# A helical minibinder against a DUF1805 protein

The surface covered by the binder is a patch of largely nonpolar strands, bordered by loops and a helix that bring charged side chains to its rim. It belongs to a DUF1805 domain-containing protein from unclassified Candidatus Altiarchaeales. The binder, 87 residues long, lays its third and fourth helices across it.

Target sequence: MFEVKMIGEATGFRIGLEHAGLFLIKADKGLIACSYLSIETAERLGDALCLVSGVSSFEEVLEVEIREVSSKARKYGVREGMLGREALKLLS

Starting binder: SSHITKRTLKRVVRKLKEVSKDYPEVREKVEELEEMVDEMEEDEEPSMSLFDKLLDLARVAYEAGNEEAAEILAKAIEAYIEQLRKQ

Here is the predicted structure of the unmutated complex.
């Protein structure tokens, strides 16, 4: 199952994987995603990525704390422990 | 089995060009994707910048109501995610 949802000016994607959906929110400056993606790859490529875990909806992405932050996302002010909605504002 | 490579992405671009003929905004983004794909090395691993482009194009296709393009992109994105996760 693949779903697209507008979240303000950002875009939410629900990607239907074998066992559970992966949630991702794409903003202008970077991505907030489930920890299925690798922060290490984003660091190597210089991409702004921050990770959440344990979410089953777009709303939960916005309400849980960021667990990992790439260097480029950190340059935009994103920090571990920040709520997803706060990180989204900084990446917008 | 579901490996994203330059060859599979060229096939995705070809399909997207076919279904986006009447959707100028989608077609413009497909041309941007084609440029990125043409510059890939044959054995280049998936990148986050190309993944980001696929996501942007999926949003544009979805907003334009181009369901065929949106479905093609959904399948490519799912394959990309699976490949990135396995690394």
């Amino acid at each position: 199952m693949f779903e697209v949802k507008m979240i303000g000016e950002a875009t939410g994607f629900r990607i239907g994987l074998e066992h559970a959906g992966l949630f991702l929110i794409k903003a202008d400056k970077g991505l907030i995603a489930c920890s299925y993606l690798s922060i290490e790859t984003a660091e190597r490529l210089g991409d702004a990525l921050c990770l959440v875990s344990g979410v089953s909806s777009f709303e939960e992405v916005l309400e849980v704390e960021i667990r990992e932050v790439s260097s480029k996302a950190r340059k935009y002010g994103v920090r571990e422990g920040m709520l997803g909605r706060e990180a989204l504002k900084l990446l917008s | 089995s579901s490996h994203i490579t330059k060859r599979t992405l060229k096939r995705v671009v070809r399909k997207l060009k076919e279904v986006s003929k009447d959707y100028p905004e989608v077609r413009e983004k497909v041309e941007e994707l084609e440029e990125m794909v043409d510059e890939m090395e044959e054995d280049e691993e998936p990148s986050m910048s190309l993944f980001d482009k696929l996501l942007d194009l999926a949003r544009v296709a979805y907003e334009a109501g181009n369901e065929e393009a949106a479905e093609i992109l959904a399948k490519a994105i799912e394959a990309y995610i699976e490949q990135l996760r396995k690394q």

All structures and changes in binding described here are predictions rather than measurements. Each variant is made from, and compared with, the best design so far, called the template. Replacements are always in the binder.

## 1. Position 55

L55→P, in helix 3, is predicted to weaken binding greatly. The leucine rests on target F13 and K26, whereas the variant has no reliably modelled placement. Proline lacks a backbone amide hydrogen and probably distorts the helix where it meets the target. The starting design remains the template.

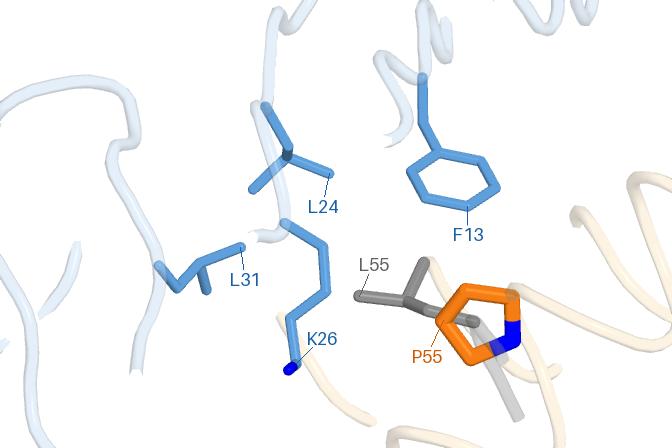
L55→P near target F13, L24, K26 and L31, with the old side chain gray, the new one orange and the target's residues blue. The close-ups each come from a single predicted structure, whose polar contacts are dashed; some don't hold up in repeat predictions, and the text doesn't count them.

## 2. Positions 44, 49 and 70

With E44→A, S49→G and A70→L, computed binding goes up. Positions 44 and 49 have no lasting contact with the target before or after. In helix 4, L70 reaches target F2, which the alanine did not. Covering this aromatic ring is a plausible source of the gain, although the replacements are not tested separately. All three enter the template.

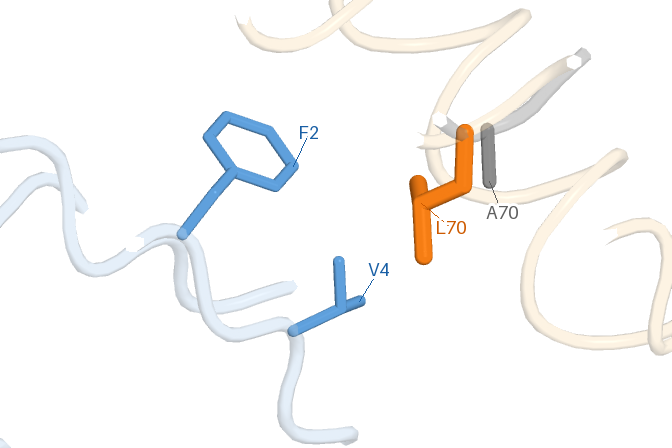
A70→L beside target F2 and V4.

## 3. Positions 55 and 59

The variant with L55→F and R59→K, both in helix 3, is a poorer predicted binder. F55 keeps target F13 and K26 but loses L24, while K59 keeps target M6 but loses T11. Binder F51 and I77 also part from target L24 and I15, respectively. The larger ring may seat the helix less well, but the lysine could share responsibility. Neither is kept.

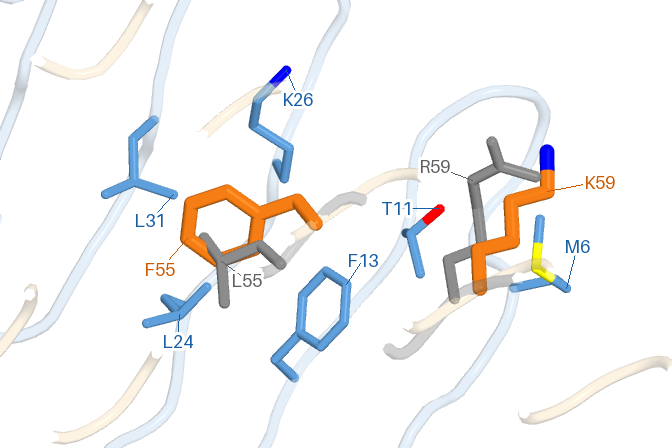
L55→F and R59→K among target M6, T11, F13, L24, K26 and L31.

## 4. Position 74

Predicted affinity is higher with A74→G, in helix 4. Alanine lies against target F2, which glycine only grazes. Elsewhere, binder Y62 gains target M6, and binder E45 loses its salt bridge to target R44. Glycine usually destabilizes a helix, and these contacts do not clearly explain the gain; removing the methyl group may let the helices settle better around F2. G74 is carried forward.

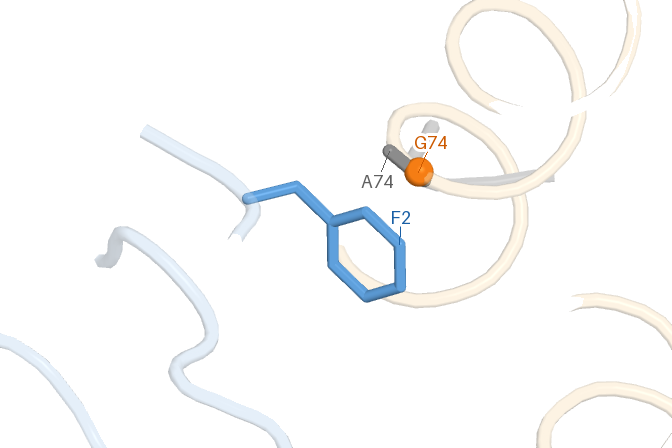
A74→G next to target F2.

## 5. Positions 48, 74 and 87

M48→T, G74→W and Q87→E together send computed binding sharply down. At the start of helix 3, methionine spans target T41, L45 and D47; the shorter threonine meets G46 and D47. Position 87 remains marginal. W74 contacts target M1 and F2, but binder I77 and E78 both leave target I15, suggesting that the bulky ring props helix 4 away. The template is unchanged.

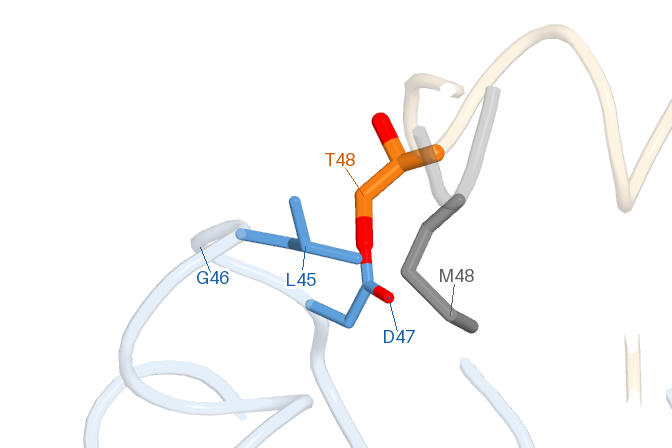
M48→T near target L45, G46 and D47, with the old binder superimposed on the new pose.

## 6. Positions 59, 74 and 77

Combining R59→M, G74→Y and I77→K gives a much poorer predicted binder, with no dependable pose. In the template, R59 lies on target M6 and T11, and I77 on target F2 and I15. A charge on that nonpolar pair, or another large ring at 74, could be disruptive, but the effects cannot be separated. The variant is dropped.

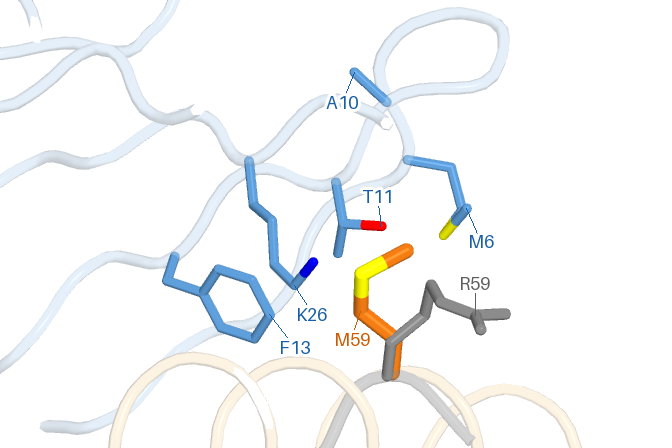
R59→M near target M6, T11 and F13, with the variant superimposed on the earlier design's pose.

## 7. Positions 63, 77 and 85

Predicted affinity is far lower with E63→P, I77→V and R85→K. The original side chains contact target M6, F2 with I15, and Y36, respectively, while the variant's position is uncertain. Proline in helix 3 is the likeliest cause on chemical grounds, though valine also offers the target less nonpolar surface. None is retained.

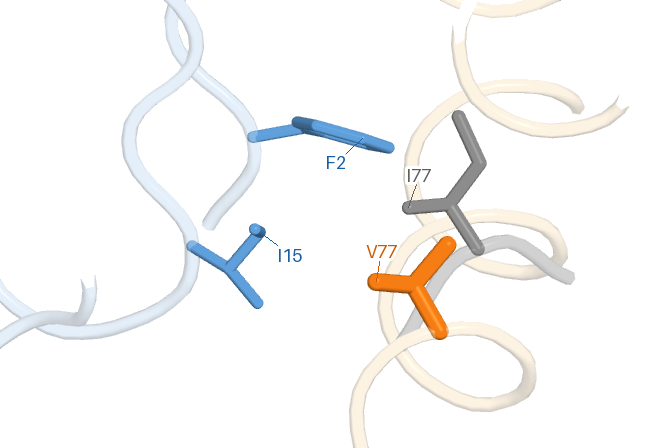
I77→V beside target F2 and I15.

## 8. Positions 28 and 45

E28→K and E45→P leave computed binding about level. Neither position, in helix 2 and a loop respectively, engages the target consistently in either design. This proline is presumably tolerated because loops depend less than helices on regular backbone hydrogen bonds. The template stands.

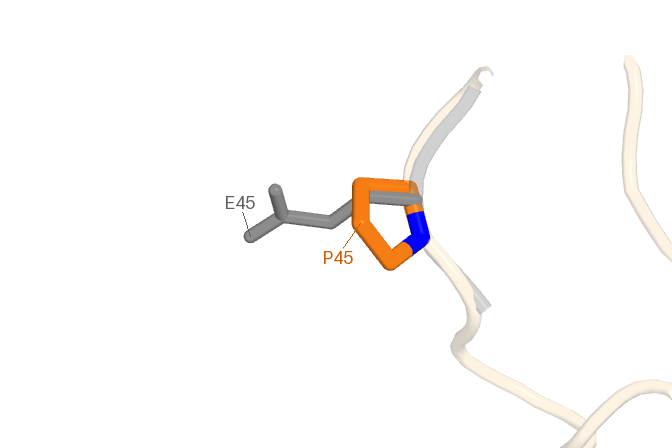
E45→P, with no target residue near enough to be drawn.

## 9. Positions 7 and 62

With R7→K and Y62→K, predicted affinity hardly moves. Position 7, in helix 1, makes no persistent target contact. In helix 3, tyrosine covers target V4 and M6, and lysine retains only V4. Its methylene chain may substitute adequately for the ring. The pair is not adopted.

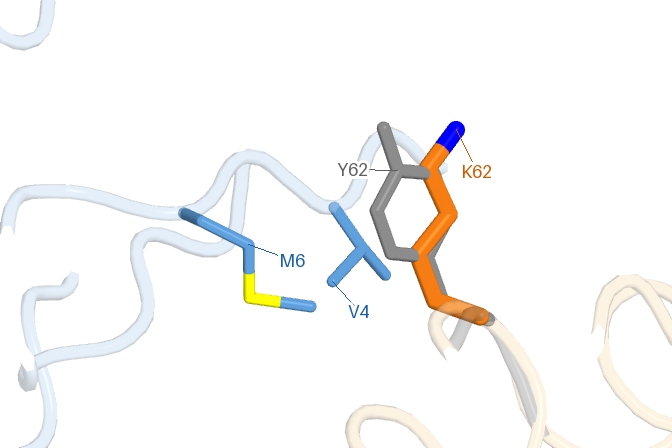
Y62→K beside target V4 and M6.

## 10. Positions 78 and 82

E78→F and E82→S, in helix 4, are predicted to weaken binding. F78 keeps the glutamate's contact with target I15 and adds G16, while position 82 trades a glancing contact with target L17 for one with Y36. These changes do not account for the decline, though serine is a weaker helix former than glutamate. Both glutamates stay.

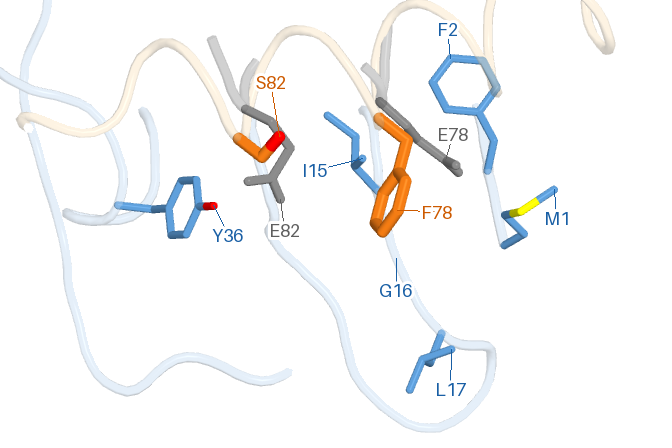
E78→F and E82→S near target I15, G16, L17 and Y36.

## 11. Position 77

I77→L makes little difference to computed binding. Leucine covers target F2 and I15 just as its isomer does. Binder L55 gains target L24, and binder R59 forms hydrogen bonds to target T11 and the backbone of E9, without evident benefit. The template keeps isoleucine.

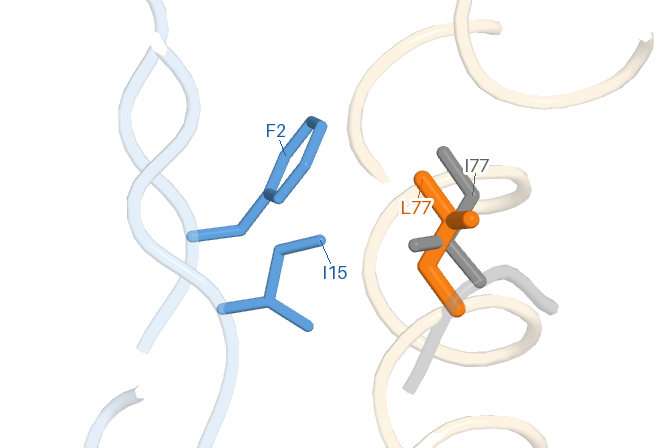
I77→L alongside target F2 and I15.

## 12. Positions 52, 56 and 84

Computed binding goes down with D52→N, D56→K and L84→A. In helix 3, neutral asparagine gives up the salt bridge to target K26, and K56 brings a positive charge near that same lysine. In helix 4, alanine scarcely reaches target L37, on which the leucine rested, and binder I81 loses L37 too. Both electrostatics and packing may suffer, and the variant is set aside.

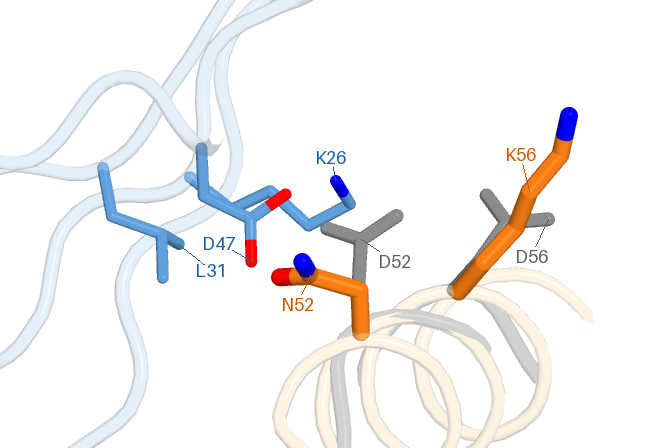
D52→N and D56→K near target K26, L31 and D47.

## 13. Positions 52, 59 and 85

Predicted affinity is lower with D52→G, R59→K and R85→K. The lysines preserve the arginines' contacts, with target M6 and T11 at position 59 and target Y36 at 85. Glycine removes the salt bridge to target K26 and may loosen helix 3. Binder D56 takes over that pairing, apparently without making up the loss, and binder I81 leaves target L37. The template is retained.

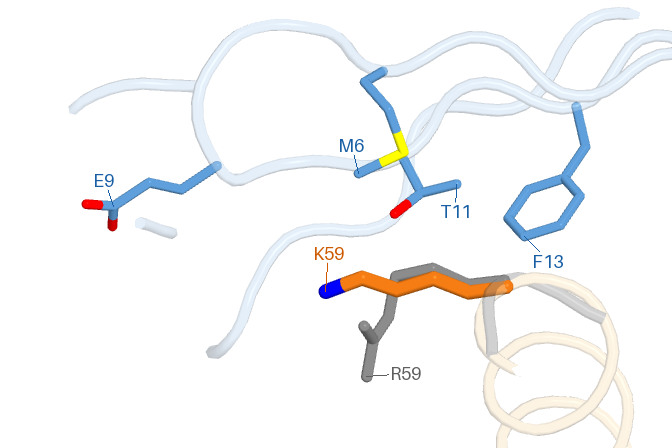
R59→K among target M6, E9, T11 and F13.

## 14. Positions 55 and 63

L55→I with E63→A is predicted to weaken binding severely. Isoleucine keeps target F13 and K26 and adds L24, while alanine abandons target M6. Binder A58 shifts from target F2 to F13. The contacts alone hardly explain so large a fall; isoleucine, branched next to the backbone, may sit awkwardly in helix 3. Neither replacement goes forward.

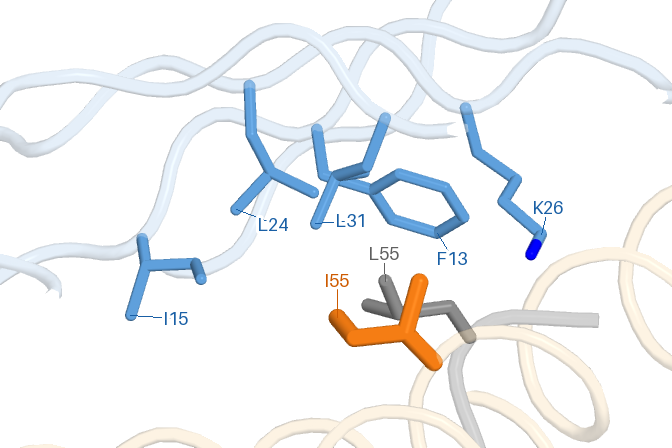
L55→I among target F13, I15, L24, K26 and L31.

## 15. Positions 30 and 85

The variant carrying V30→A and R85→I is a better predicted binder. Position 30, in helix 2, has no stable target contact either way. Near the end of helix 4, isoleucine keeps target Y36 and adds L17, a pair that plausibly suits a compact nonpolar side chain better than a charged one. Binder F51, L55 and D56 also gain target I15, L24 and K26, respectively. Although the credit cannot be divided, both replacements join the template.

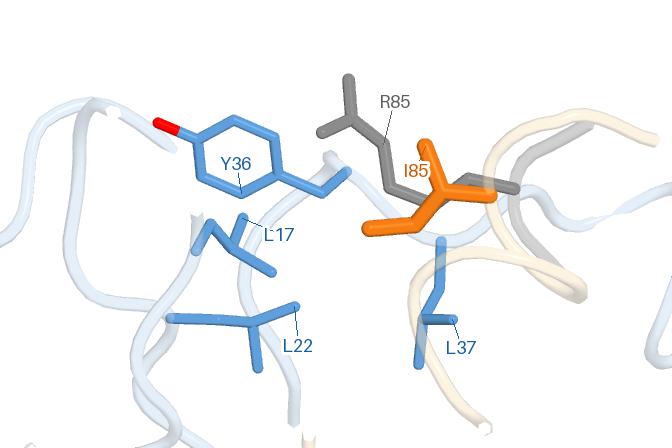
R85→I near target L17, L22, Y36 and L37.

## 16. Position 77

In this template, I77→L is predicted to weaken binding. Leucine now holds target F2 but not I15. Binder A58 loses target F2, and hydrogen bonds disappear from binder E78 to the target G16 backbone and from binder Q87 to target R44. The same replacement was neutral in variant 11, so the newer interface may be more sensitive to side-chain shape. I77 stays.

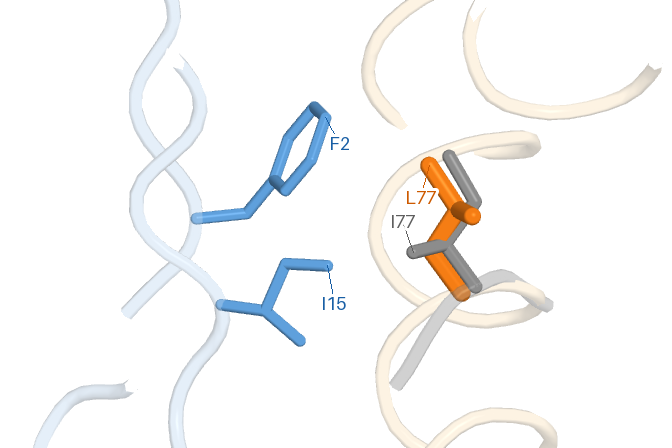
I77→L with target F2 and I15.

## 17. Positions 48, 78 and 81

Predicted affinity is essentially unchanged by M48→L, E78→A and I81→A. L48 keeps target T41 and exchanges L45 for A42 and D47. A78 forfeits hydrogen bonds to the backbone of target F2 and G16, and A81 gives up close packing on target I15, L22 and L37. New contacts may compensate: binder E82 meets target L17, and binder R59 hydrogen-bonds to target T11 and the E9 backbone. Even so, the tolerance is hard to explain. The template remains as it is.

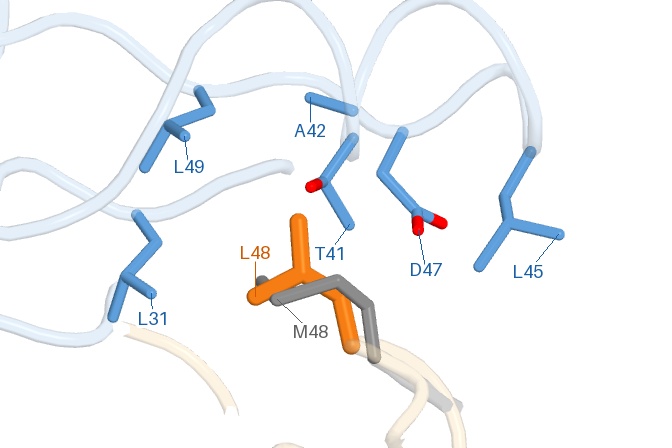
M48→L among target T41, A42, L45 and D47.

## 18. Positions 47 and 55

S47→A and L55→R give a comparable predicted binder. Position 47, in a loop, only skims the target either way. The binder shifts, and R55 keeps target F13 and K26, exchanges L24 for T11, and forms a salt bridge with target D28. That pairing may offset the like charge of nearby K26, while arginine's hydrocarbon stem partly stands in for leucine. The variant is not taken up.

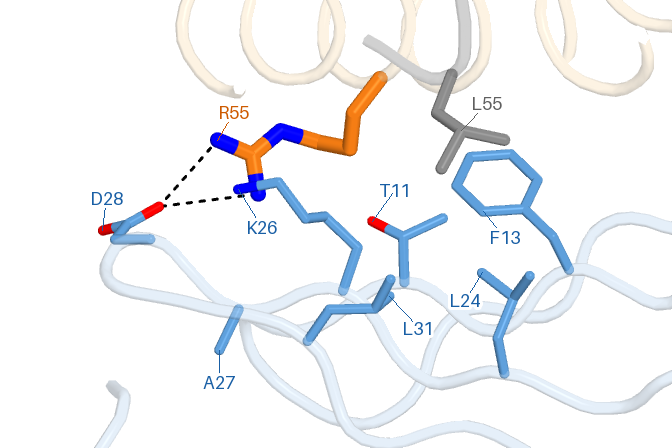
L55→R among target T11, F13, L24, K26 and D28.

## What the target asks of a binder

The best design is variant 15, which carries V30→A, E44→A, S49→G, A70→L, A74→G and R85→I. Its predicted binding is far stronger than that of the start, and its interface is modelled with confidence.

Final binder: SSHITKRTLKRVVRKLKEVSKDYPEVREKAEELEEMVDEMEEDAEPSMGLFDKLLDLARVAYEAGNEEALEILGKAIEAYIEQLIKQ

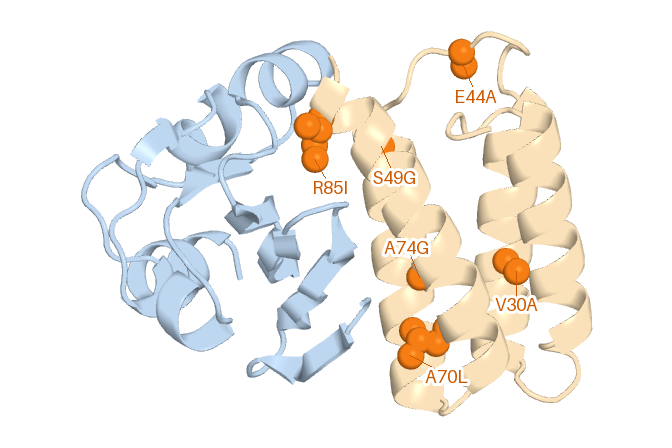
The final complex, with the target pale blue, the binder pale orange and side chains that differ from the start as orange spheres.

The predictions favor two intact helices presenting a mostly nonpolar face. On helix 3, binder F51 and L55 cover target F13, I15 and L24, while M48 reaches target T41 and L45. Leucine is the safest choice at 55: variants with phenylalanine or isoleucine fare worse, although arginine is accommodated in a shifted pose. On helix 4, the predictions favor leucine at 70 and isoleucine at 77 around target F2, glycine at 74, and isoleucine at 85 against target L17 and Y36.

Among polar residues, they favor aspartate at binder position 52, opposite target K26, and arginine at 59, over target M6 and T11. Binder positions 62, 78 and 81 contact the target but can tolerate some replacements.

The features to avoid are proline within helix 3, large aromatic rings at 74, lysine at 77 and loss of the acid at 52. Most of these preferences are inferred from variants with several replacements, and even a conservative exchange can change its predicted effect when the template changes.